# Engineering a helical minibinder against a GIY-YIG domain protein

The starting design is a 76-residue minibinder of three helices. It lays its second and third helices against the target, a GIY-YIG domain-containing protein from Actinomycetes, whose sequence here may represent a single domain.

Target: MRLARWVIRAVIPVGLIGTYILHRGSSPVYVGRSDTDLRRRLLEHSARARGEYFSYDVHYTSEQAFEVECSLFHALRPALTNVLHPDRPNHLTSPCPFCLDTLGDVLGNRLRTPNL

Starting design: DLEKILKKILKFFLRFYRASKRKGYNKEARLARRFIRFLRRLLNSKGNSPVTKLIVKFLLKVYKIFSKKYSFEKID

Structure prediction before any mutation:
């Protein structure tokens, strides 16, 4: 969808938790989430011309949105302009499940035997 | 077919979880449980969206790394 005020207002109700991808041309350039108001977040990006198009999903909880945002960040990482890994929601104690630190702990440890 | 791929990955992490629990590997079991929960949510969503395809492509990469490194038939 075009990252335009009238499009965002037409398709996204206020007050939704969601994730989004911003695009320039056909290329993804940014991933993010809103824990409170996806519509407001996309309107801010539109006002600052941070992309030409967007895609989005709506989620029931911030934890679901965080995990989806993390999965997209890692899936798209080489092409993204994101400098920092997604921030964990304040009330959530579990970190990103897809980070190299998390995976490396598991991949490097007890089940790591080449010829089992 | 995204559903078939997700079910294959889910089956792997269920086995990984059970093997980790049997051996008392709590970090491994906790990570597997988070993956299982995430995969089940993706399966319950009816989206064939481009977003879901991107996530599945990433999860397939993770699955291939884990499946190349670990064999549960050898553990059992």
């Amino acid at each position: 969808m075009r990252l335009a005020r009238w499009v965002i207002r037409a398709v996204i109700p206020v007050g939704l938790i969601g994730t989004y991808i911003l695009h320039r041309g056909s290329s993804p350039v940014y991933v993010g989430r809103s824990d409170t108001d996806l519509r407001r977040r996309l309107l801010e990006h539109s006002a600052r011309a941070r992309g030409e198009y967007f895609s989005y999903d709506v989620h029931y909880t911030s934890e679901q949105a965080f995990e989806v945002e993390c999965s997209l960040f890692h899936a798209l990482r080489p092409a993204l302009t994101n400098v920092l890994h997604p921030d964990r929601p304040n009330h959530l104690t579990s970190p990103c499940p897809f980070c190299l630190d998390t995976l490396g702990d598991v991949l490097g440890n007890r089940l790591r035997t080449p010829n089992l | 077919d995204l559903e078939k791929i997700l079910k294959k990955i889910l089956k792997f992490f269920l086995r990984f979880y059970r093997a980790s629990k049997r051996k008392g590997y709590n970090k491994e079991a906790r990570l597997a449980r988070r993956f299982i929960r995430f995969l089940r949510r993706l399966l319950n969503s009816k989206g064939n969206s481009p977003v879901t395809k991107l996530i599945v492509k990433f999860l397939l990469k993770v699955y291939k790394i884990f499946s190349k490194k670990y064999s549960f038939e050898k553990i059992d």

On binder helix 2, Arg34, Arg37 and Arg41 face the acidic patch formed by target Glu63 and Glu67. Binder Phe35, Phe38 and Phe58 gather around target Phe98. Helix 3 runs from target Leu72 to Leu107, while helix 1 and the binder's loops meet the target's C-terminal region.

All structures and binding outcomes here are computer predictions, not measurements. Each candidate is made from the working design, the best so far, and its mutations are carried forward only if it improves on that design.

## Helix 3 and the arginines of helix 2

The Phe58His variant is predicted to bind less strongly. In the middle of helix 3, Phe58 rests against target His74, Ala75 and Phe98; with histidine there, the binder has no reliable placement. A smaller, more polar ring probably suits this largely nonpolar patch less well.

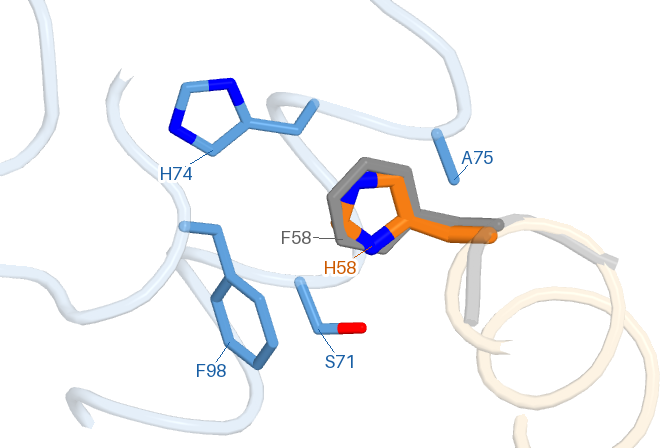
Phe58His beside target Ser71, His74, Ala75 and Phe98, with the old side chain in gray, the new one in orange and target residues in blue. Only one of the repeated predictions is pictured each time, with dashes for its possible hydrogen bonds; the text counts only contacts that most of the models share.

Pro50Ile brings no appreciable predicted change from the working design. At the start of helix 3, neither side chain keeps steady contact with the target, which may explain the tolerance.

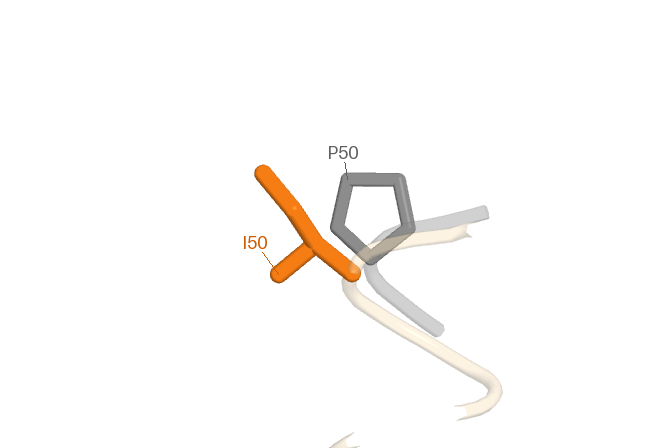
Pro50Ile, with no target residue near enough to draw.

Binding under Tyr25Lys, Leu31Phe, Arg41Lys and Val51Leu is predicted to be preserved. The binder shifts, and Leu51 on helix 3 reaches beyond target Leu72 to Thr19, Ile21 and the strand from Ser55 to Asp57. On helix 2, Phe31 trades target Pro97 for Leu103, and Lys41 gives up the salt bridge to target Glu67. Loop residue 25 loses target Arg110 and Leu111. Gains and losses may cancel.

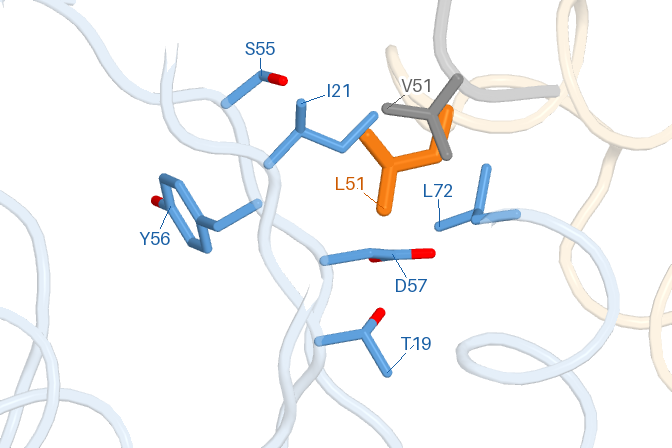
Val51Leu with target Thr19, Ile21, Ser55, Tyr56, Asp57 and Leu72.

The Arg34Ile variant is expected to bind less strongly. This helix 2 arginine pairs with target Glu67, lies against Ser94 and Pro97, and hydrogen-bonds to the Pro95 backbone. Isoleucine can supply neither polar interaction, a likely reason that the modelled complex becomes uncertain.

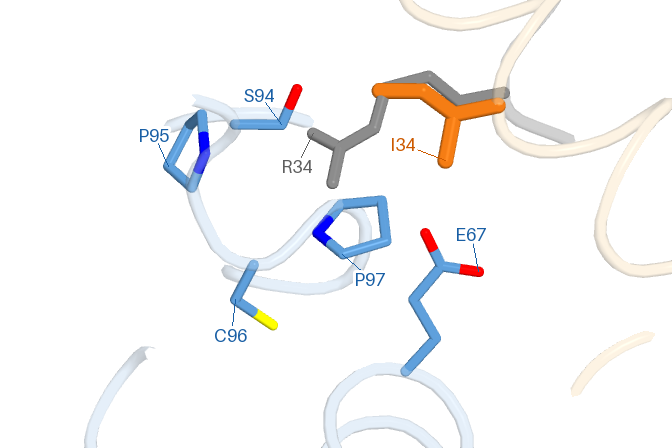
Arg34Ile with target Glu67, Ser94, Pro95, Cys96 and Pro97.

Arg37Met, Phe38Glu, Tyr70Leu and Ile75Glu together give a large predicted regression, with no dependable binding geometry. On helix 2, Arg37 had paired with target Glu63 and Glu67, and Phe38 had covered target Glu67, Val68, Ser71 and Phe98. In the binder's tail, Tyr70 had held target Val106, Leu107 and Leu111, while Ile75 had no lasting partner. Removing a positive charge and adding a negative one near target Glu67 is plausibly costly, although no mutation is isolated.

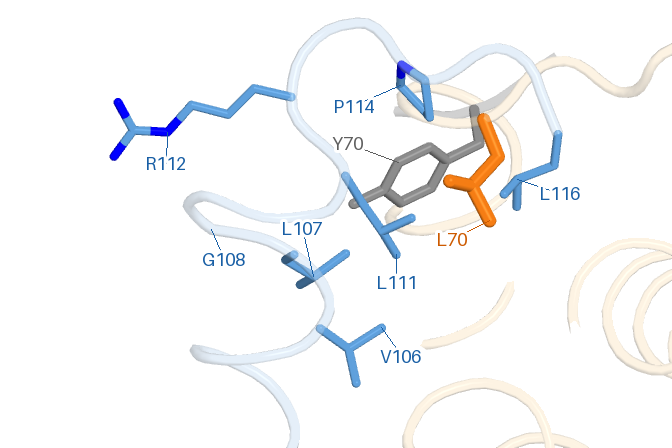
Tyr70Leu with target residues including Val106, Leu107, Leu111 and Arg112.

## The loop before helix 2

Binding under Tyr25Phe is preserved in the prediction. Without its hydroxyl, the loop's ring moves from target Arg110 and Leu111 to Leu116, and binder Lys23 gains a hydrogen bond to the backbone of target Asn115. The hydroxyl appears dispensable.

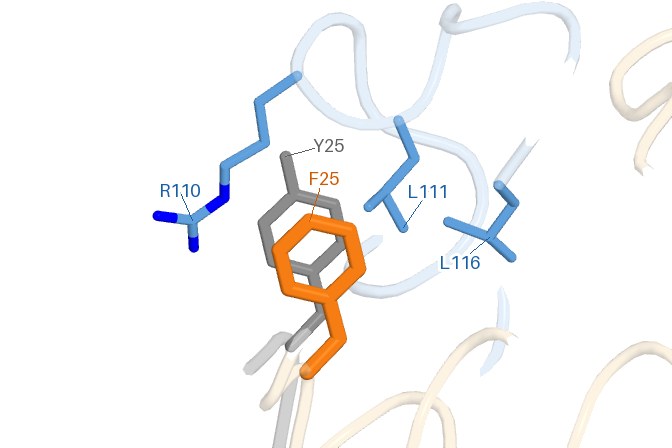
Tyr25Phe with target Arg110, Leu111 and Leu116.

The variant with Tyr25Arg and Leu31Ala is predicted to bind less strongly, and its position on the target is unresolved. It loses the loop's ring and most of the helix 2 side chain that covered target Pro97 and Val106. Since Lys25 was tolerated alongside a bulky Phe31, the small alanine is a reasonable but unproven suspect.

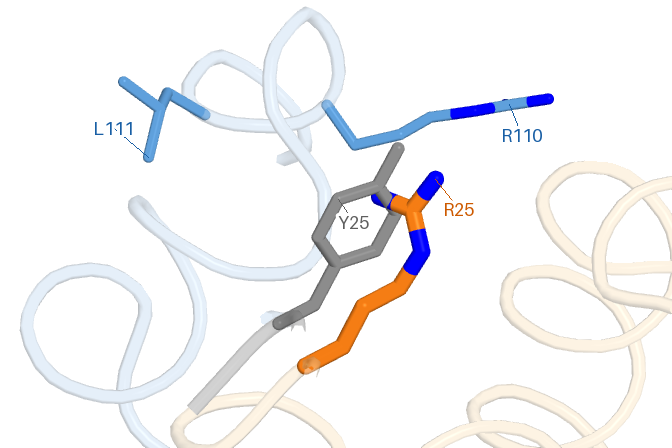
Tyr25Arg with target Arg110 and Leu111.

## Along the face of helix 3

Val51Asn is a predicted improvement and enters the working design. Valine touched only target Leu72. Asparagine keeps that contact, adds target Ile21 and hydrogen-bonds to Ser55, while binder Ser49 gains a hydrogen bond to target Asp57. An amide seems well matched to the polar groups of this strand, where leucine's broader packing, among other mutations, brought no net gain.

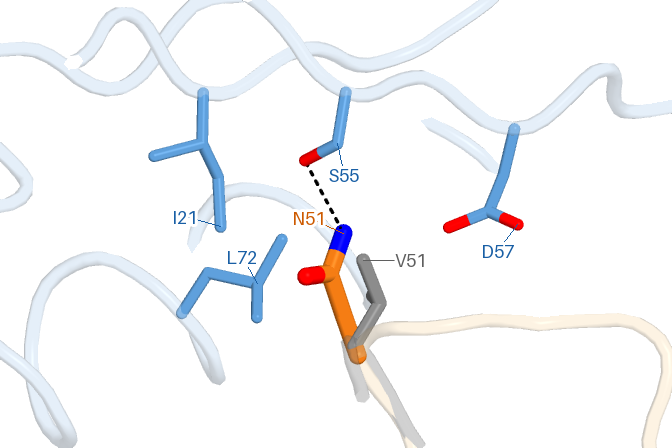
Val51Asn with target Ile21, Ser55, Asp57 and Leu72.

Binding under Asn51Val, Ile55Trp, Phe58Trp and Ser71Trp is predicted to be severely impaired, and no trustworthy complex emerges. The reversion removes the hydrogen bond to target Ser55. Tryptophans may also crowd helix 3, where Ile55 and Phe58 both already met target Ser71. The binder's own Ser71, in its tail, had only grazed the target's last residues.

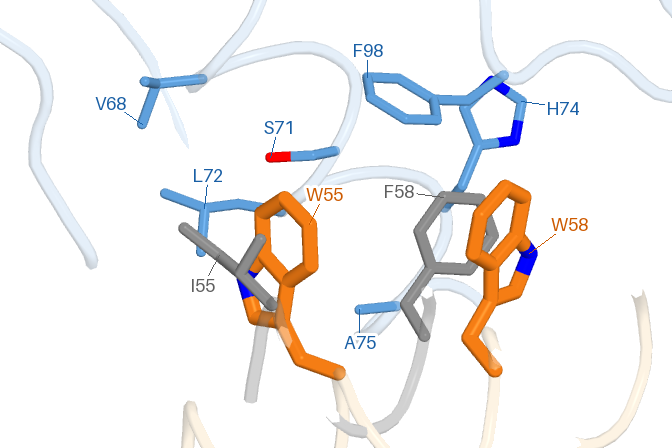
Phe58Trp and Ile55Trp with target Val68, Ser71, Leu72, His74, Ala75 and Phe98.

Arg37Glu, Val62Ser, Ile65Tyr and Tyr70Arg produce a large computed regression, leaving the binder's placement in doubt. A salt bridge to target Glu63 gives way to likely repulsion. The other mutations put polar groups where helix 3 met target Leu103 and Leu107, and a charge where Tyr70 met target Val106, Thr113 and Leu116. Their separate costs are unknown.

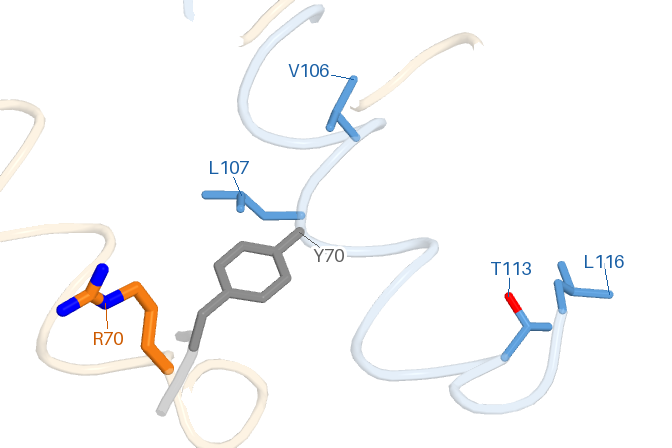
Tyr70Arg with target Val106, Leu107, Thr113 and Leu116.

## The target's C-terminal region and acidic patch

The Phe16His variant is expected to bind less strongly. On helix 1, phenylalanine lay against target Val106 and Leu116, whereas histidine meets Leu107 and Leu111. Binder Phe58, Ile65 and Phe66 also lose some packing, suggesting that a polar ring on this oily surface disturbs the wider fit.

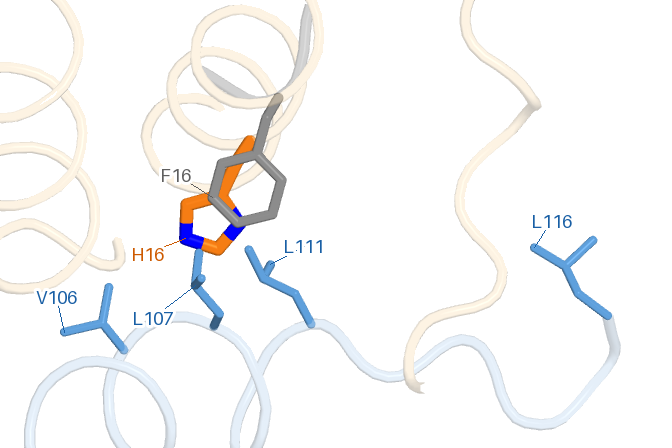
Phe16His with target Val106, Leu107, Leu111 and Leu116.

Glu73His leaves predicted binding about level with the working design. In the binder's tail, glutamate brushes target Leu116, and histidine brushes Asn115 as well. Binder Tyr70 gains target Leu107, but position 73 seems too peripheral to matter much.

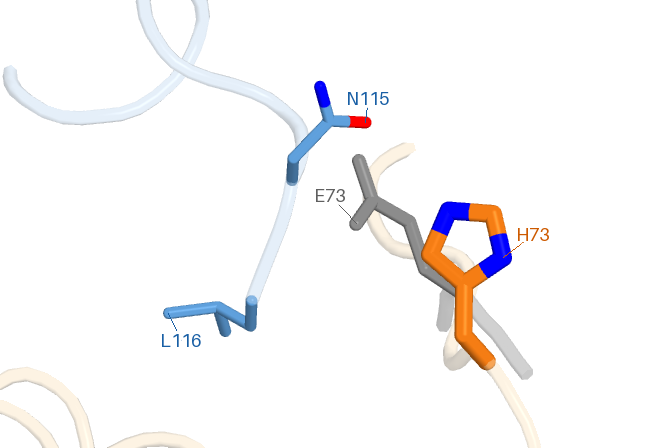
Glu73His with target Asn115 and Leu116.

Modelled binding under Phe35Thr and Arg37Val is greatly impaired, with no clear docking arrangement. Threonine is probably too small to replace the helix 2 ring against target Pro97, Phe98 and Leu103, and valine cannot form the salt bridge to target Glu63. Either loss, or both, could be responsible.

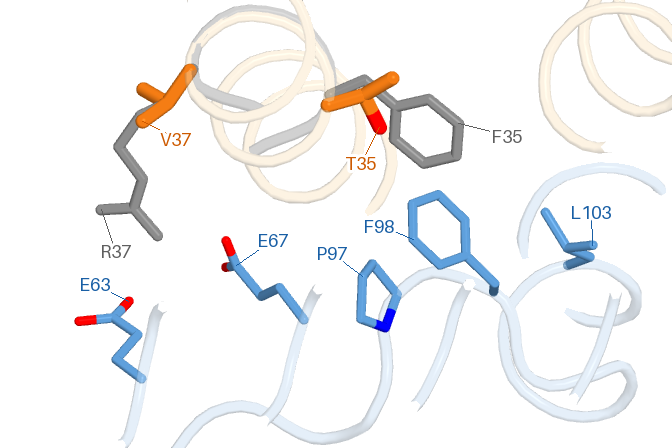
Phe35Thr and Arg37Val with target Glu63, Glu67, Pro97, Phe98 and Leu103.

The Phe72Leu variant is predicted to bind about as strongly. This binder tail residue loses its contact with target Leu116 and finds no steady replacement, so that contact apparently contributes little.

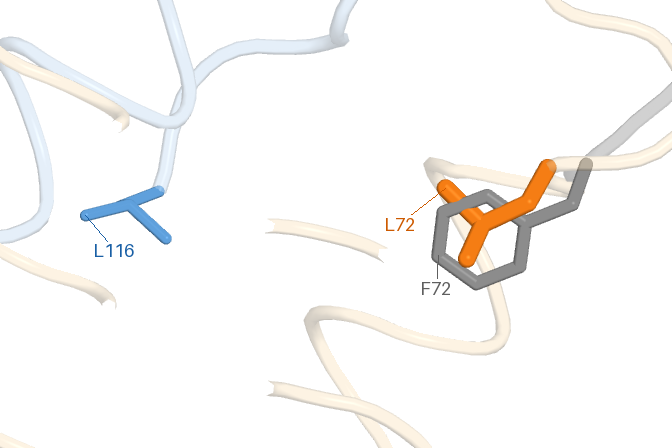
Phe72Leu with target Leu116.

## The target's central helix and neighboring surfaces

Arg34Lys, Arg37Met, Arg41Gly and Asn51Thr amount to a large predicted regression, and the binder cannot be placed with confidence. The arginines that paired with target Glu63 and Glu67 are all replaced, with only lysine retaining a charge. Glycine may also loosen helix 2, and threonine may not reach target Ser55 as asparagine did.

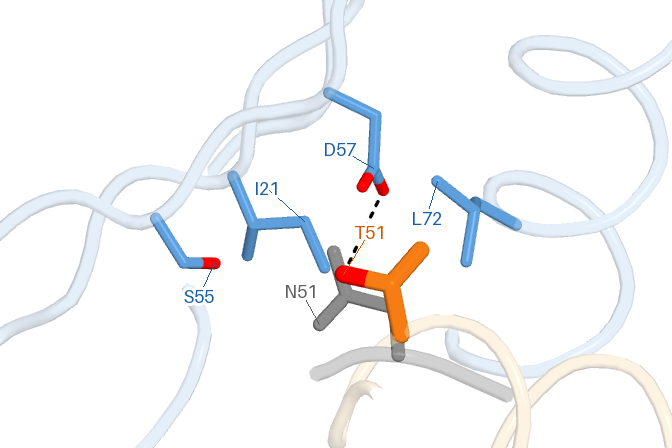
Asn51Thr with target Ile21, Ser55, Asp57 and Leu72.

Binding under Ile55Thr and Tyr70Phe is predicted to improve, and both mutations join the working design. On helix 3, Thr55 gives up target Leu72 but hydrogen-bonds to target Ser71, matching one hydroxyl with another. In the tail, Phe70 loses the hydrogen bond to the target's Val106 backbone and moves from Thr113 and Leu116 to Leu107 and Arg110. Binder Arg41 also loses its salt bridge to target Glu67. The new hydroxyl pairing may explain the gain, but neither mutation is tested alone.

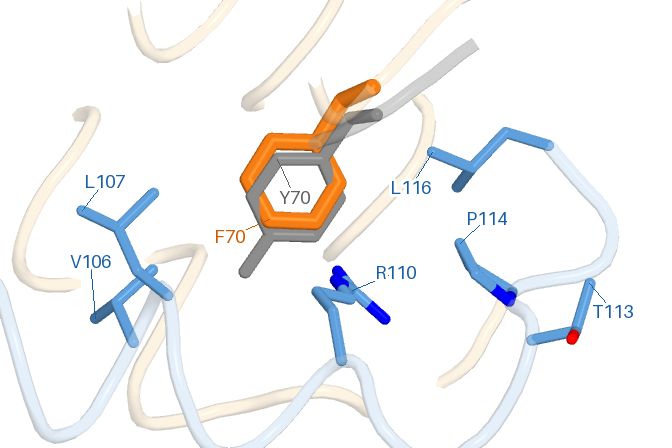
Tyr70Phe with target Val106, Leu107, Arg110, Thr113, Pro114 and Leu116.

The Arg41Tyr variant is expected to bind more strongly and becomes the working design. By this stage, Arg41 on helix 2 pairs with target Glu63 and leans on Gln64. Tyrosine keeps Gln64 and adds both packing and a hydrogen bond with target His59. A ring tipped with a hydroxyl apparently serves this edge of the acidic patch better than another positive charge.

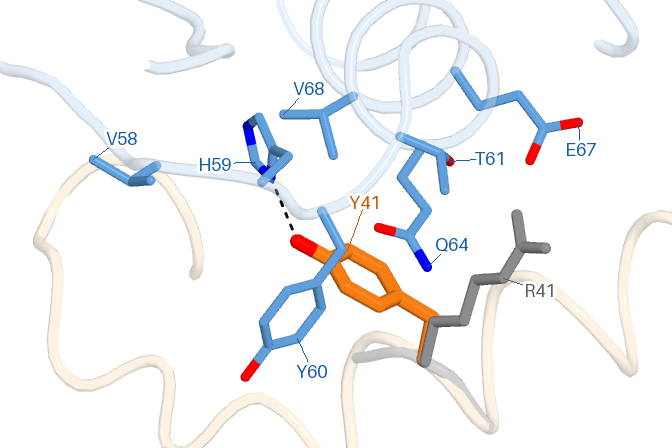
Arg41Tyr with target residues including His59, Tyr60, Gln64 and Glu67.

Glu28Asn with Phe58His is a predicted regression. On helix 2, Asn28 still touches target Val106 but lacks glutamate's salt bridge to Arg112. His58 retains the phenylalanine's neighbors and hydrogen-bonds to target Ser71, while binder Thr55 loses its own bond to that serine. The new bond may therefore be only an exchange. The result agrees with Phe58His alone, though the lost charge may also count.

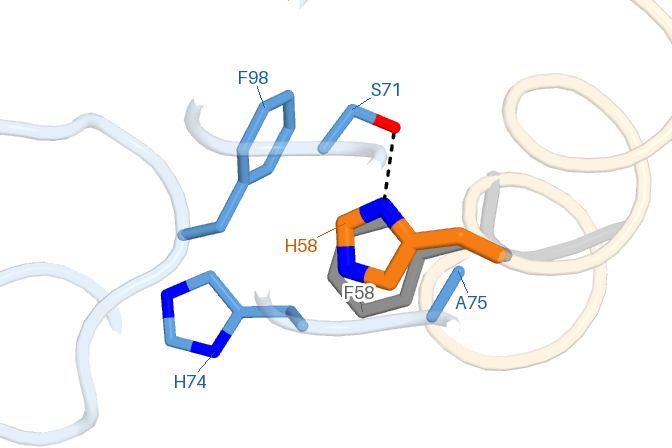
Phe58His with target Ser71, His74, Ala75 and Phe98.

Binding under Pro50Ile, Thr52Ile, Leu60Tyr and Ile65Met is predicted to improve, and all four helix 3 mutations are kept. Ile52 settles against target Asp57, which threonine only skimmed, and binder Asn51 gains packing and a backbone hydrogen bond at target Ser55. Met65 retains target Leu107, while binder positions 50 and 60 still lack steady partners. A closer fit along the strand is plausible, but the contacts do not show which mutation produces it.

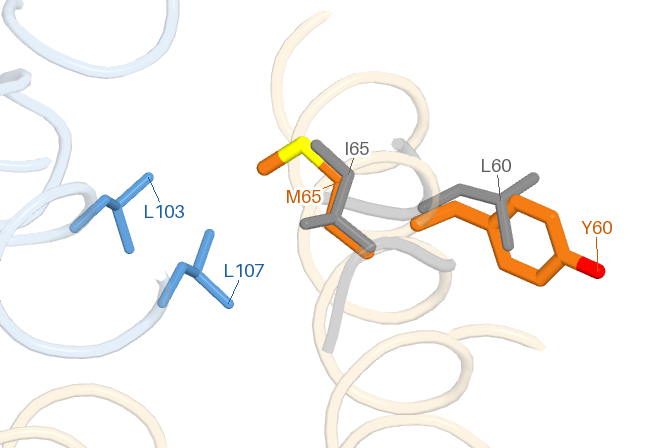
Ile65Met and Leu60Tyr with target Leu103 and Leu107.

## The complete interface

This last candidate is the best overall, with predicted binding far better than that of the starting design. It carries Arg41Tyr, Pro50Ile, Val51Asn, Thr52Ile, Ile55Thr, Leu60Tyr, Ile65Met and Tyr70Phe.

Final design: DLEKILKKILKFFLRFYRASKRKGYNKEARLARRFIRFLRYLLNSKGNSINIKLTVKFLYKVYKMFSKKFSFEKID

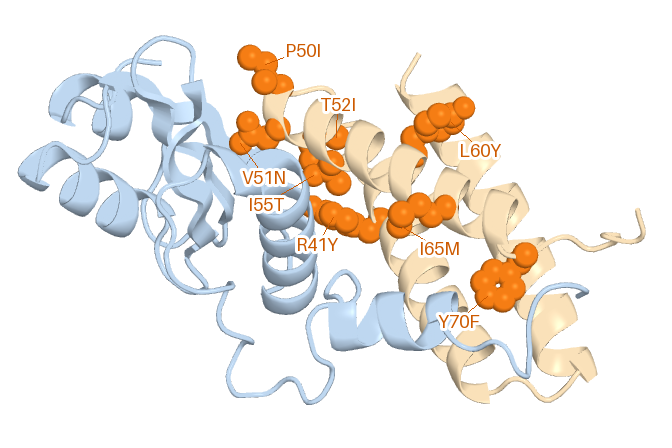
The final complex, with the target in pale blue, the binder in pale orange and side chains that differ from the start as orange spheres.

The predictions favor a nonpolar center with well-matched polar groups around it. Binder Phe35, Phe38 and Phe58 surround target Phe98, while binder Phe16, Leu31, Met65, Phe66 and Phe70 cover the target's hydrophobic C-terminal region. Arginines at binder positions 34 and 37 complement target Glu67 and Glu63. Neutral hydrogen-bonding side chains suit the neighboring surface: Asn51 for target Ser55, Tyr41 for target His59 and, less certainly, Thr55 for target Ser71.

Binder positions 25, 50, 72 and 73 tolerate the single substitutions tried. The predictions disfavor histidine in place of binder Phe16 or Phe58, and isoleucine in place of Arg34. On the weaker evidence of combined mutations, they also argue against shrinking binder residues 31 and 35, crowding helix 3 with tryptophans, removing the charge of Arg37, or pointing acidic side chains at the target's glutamates.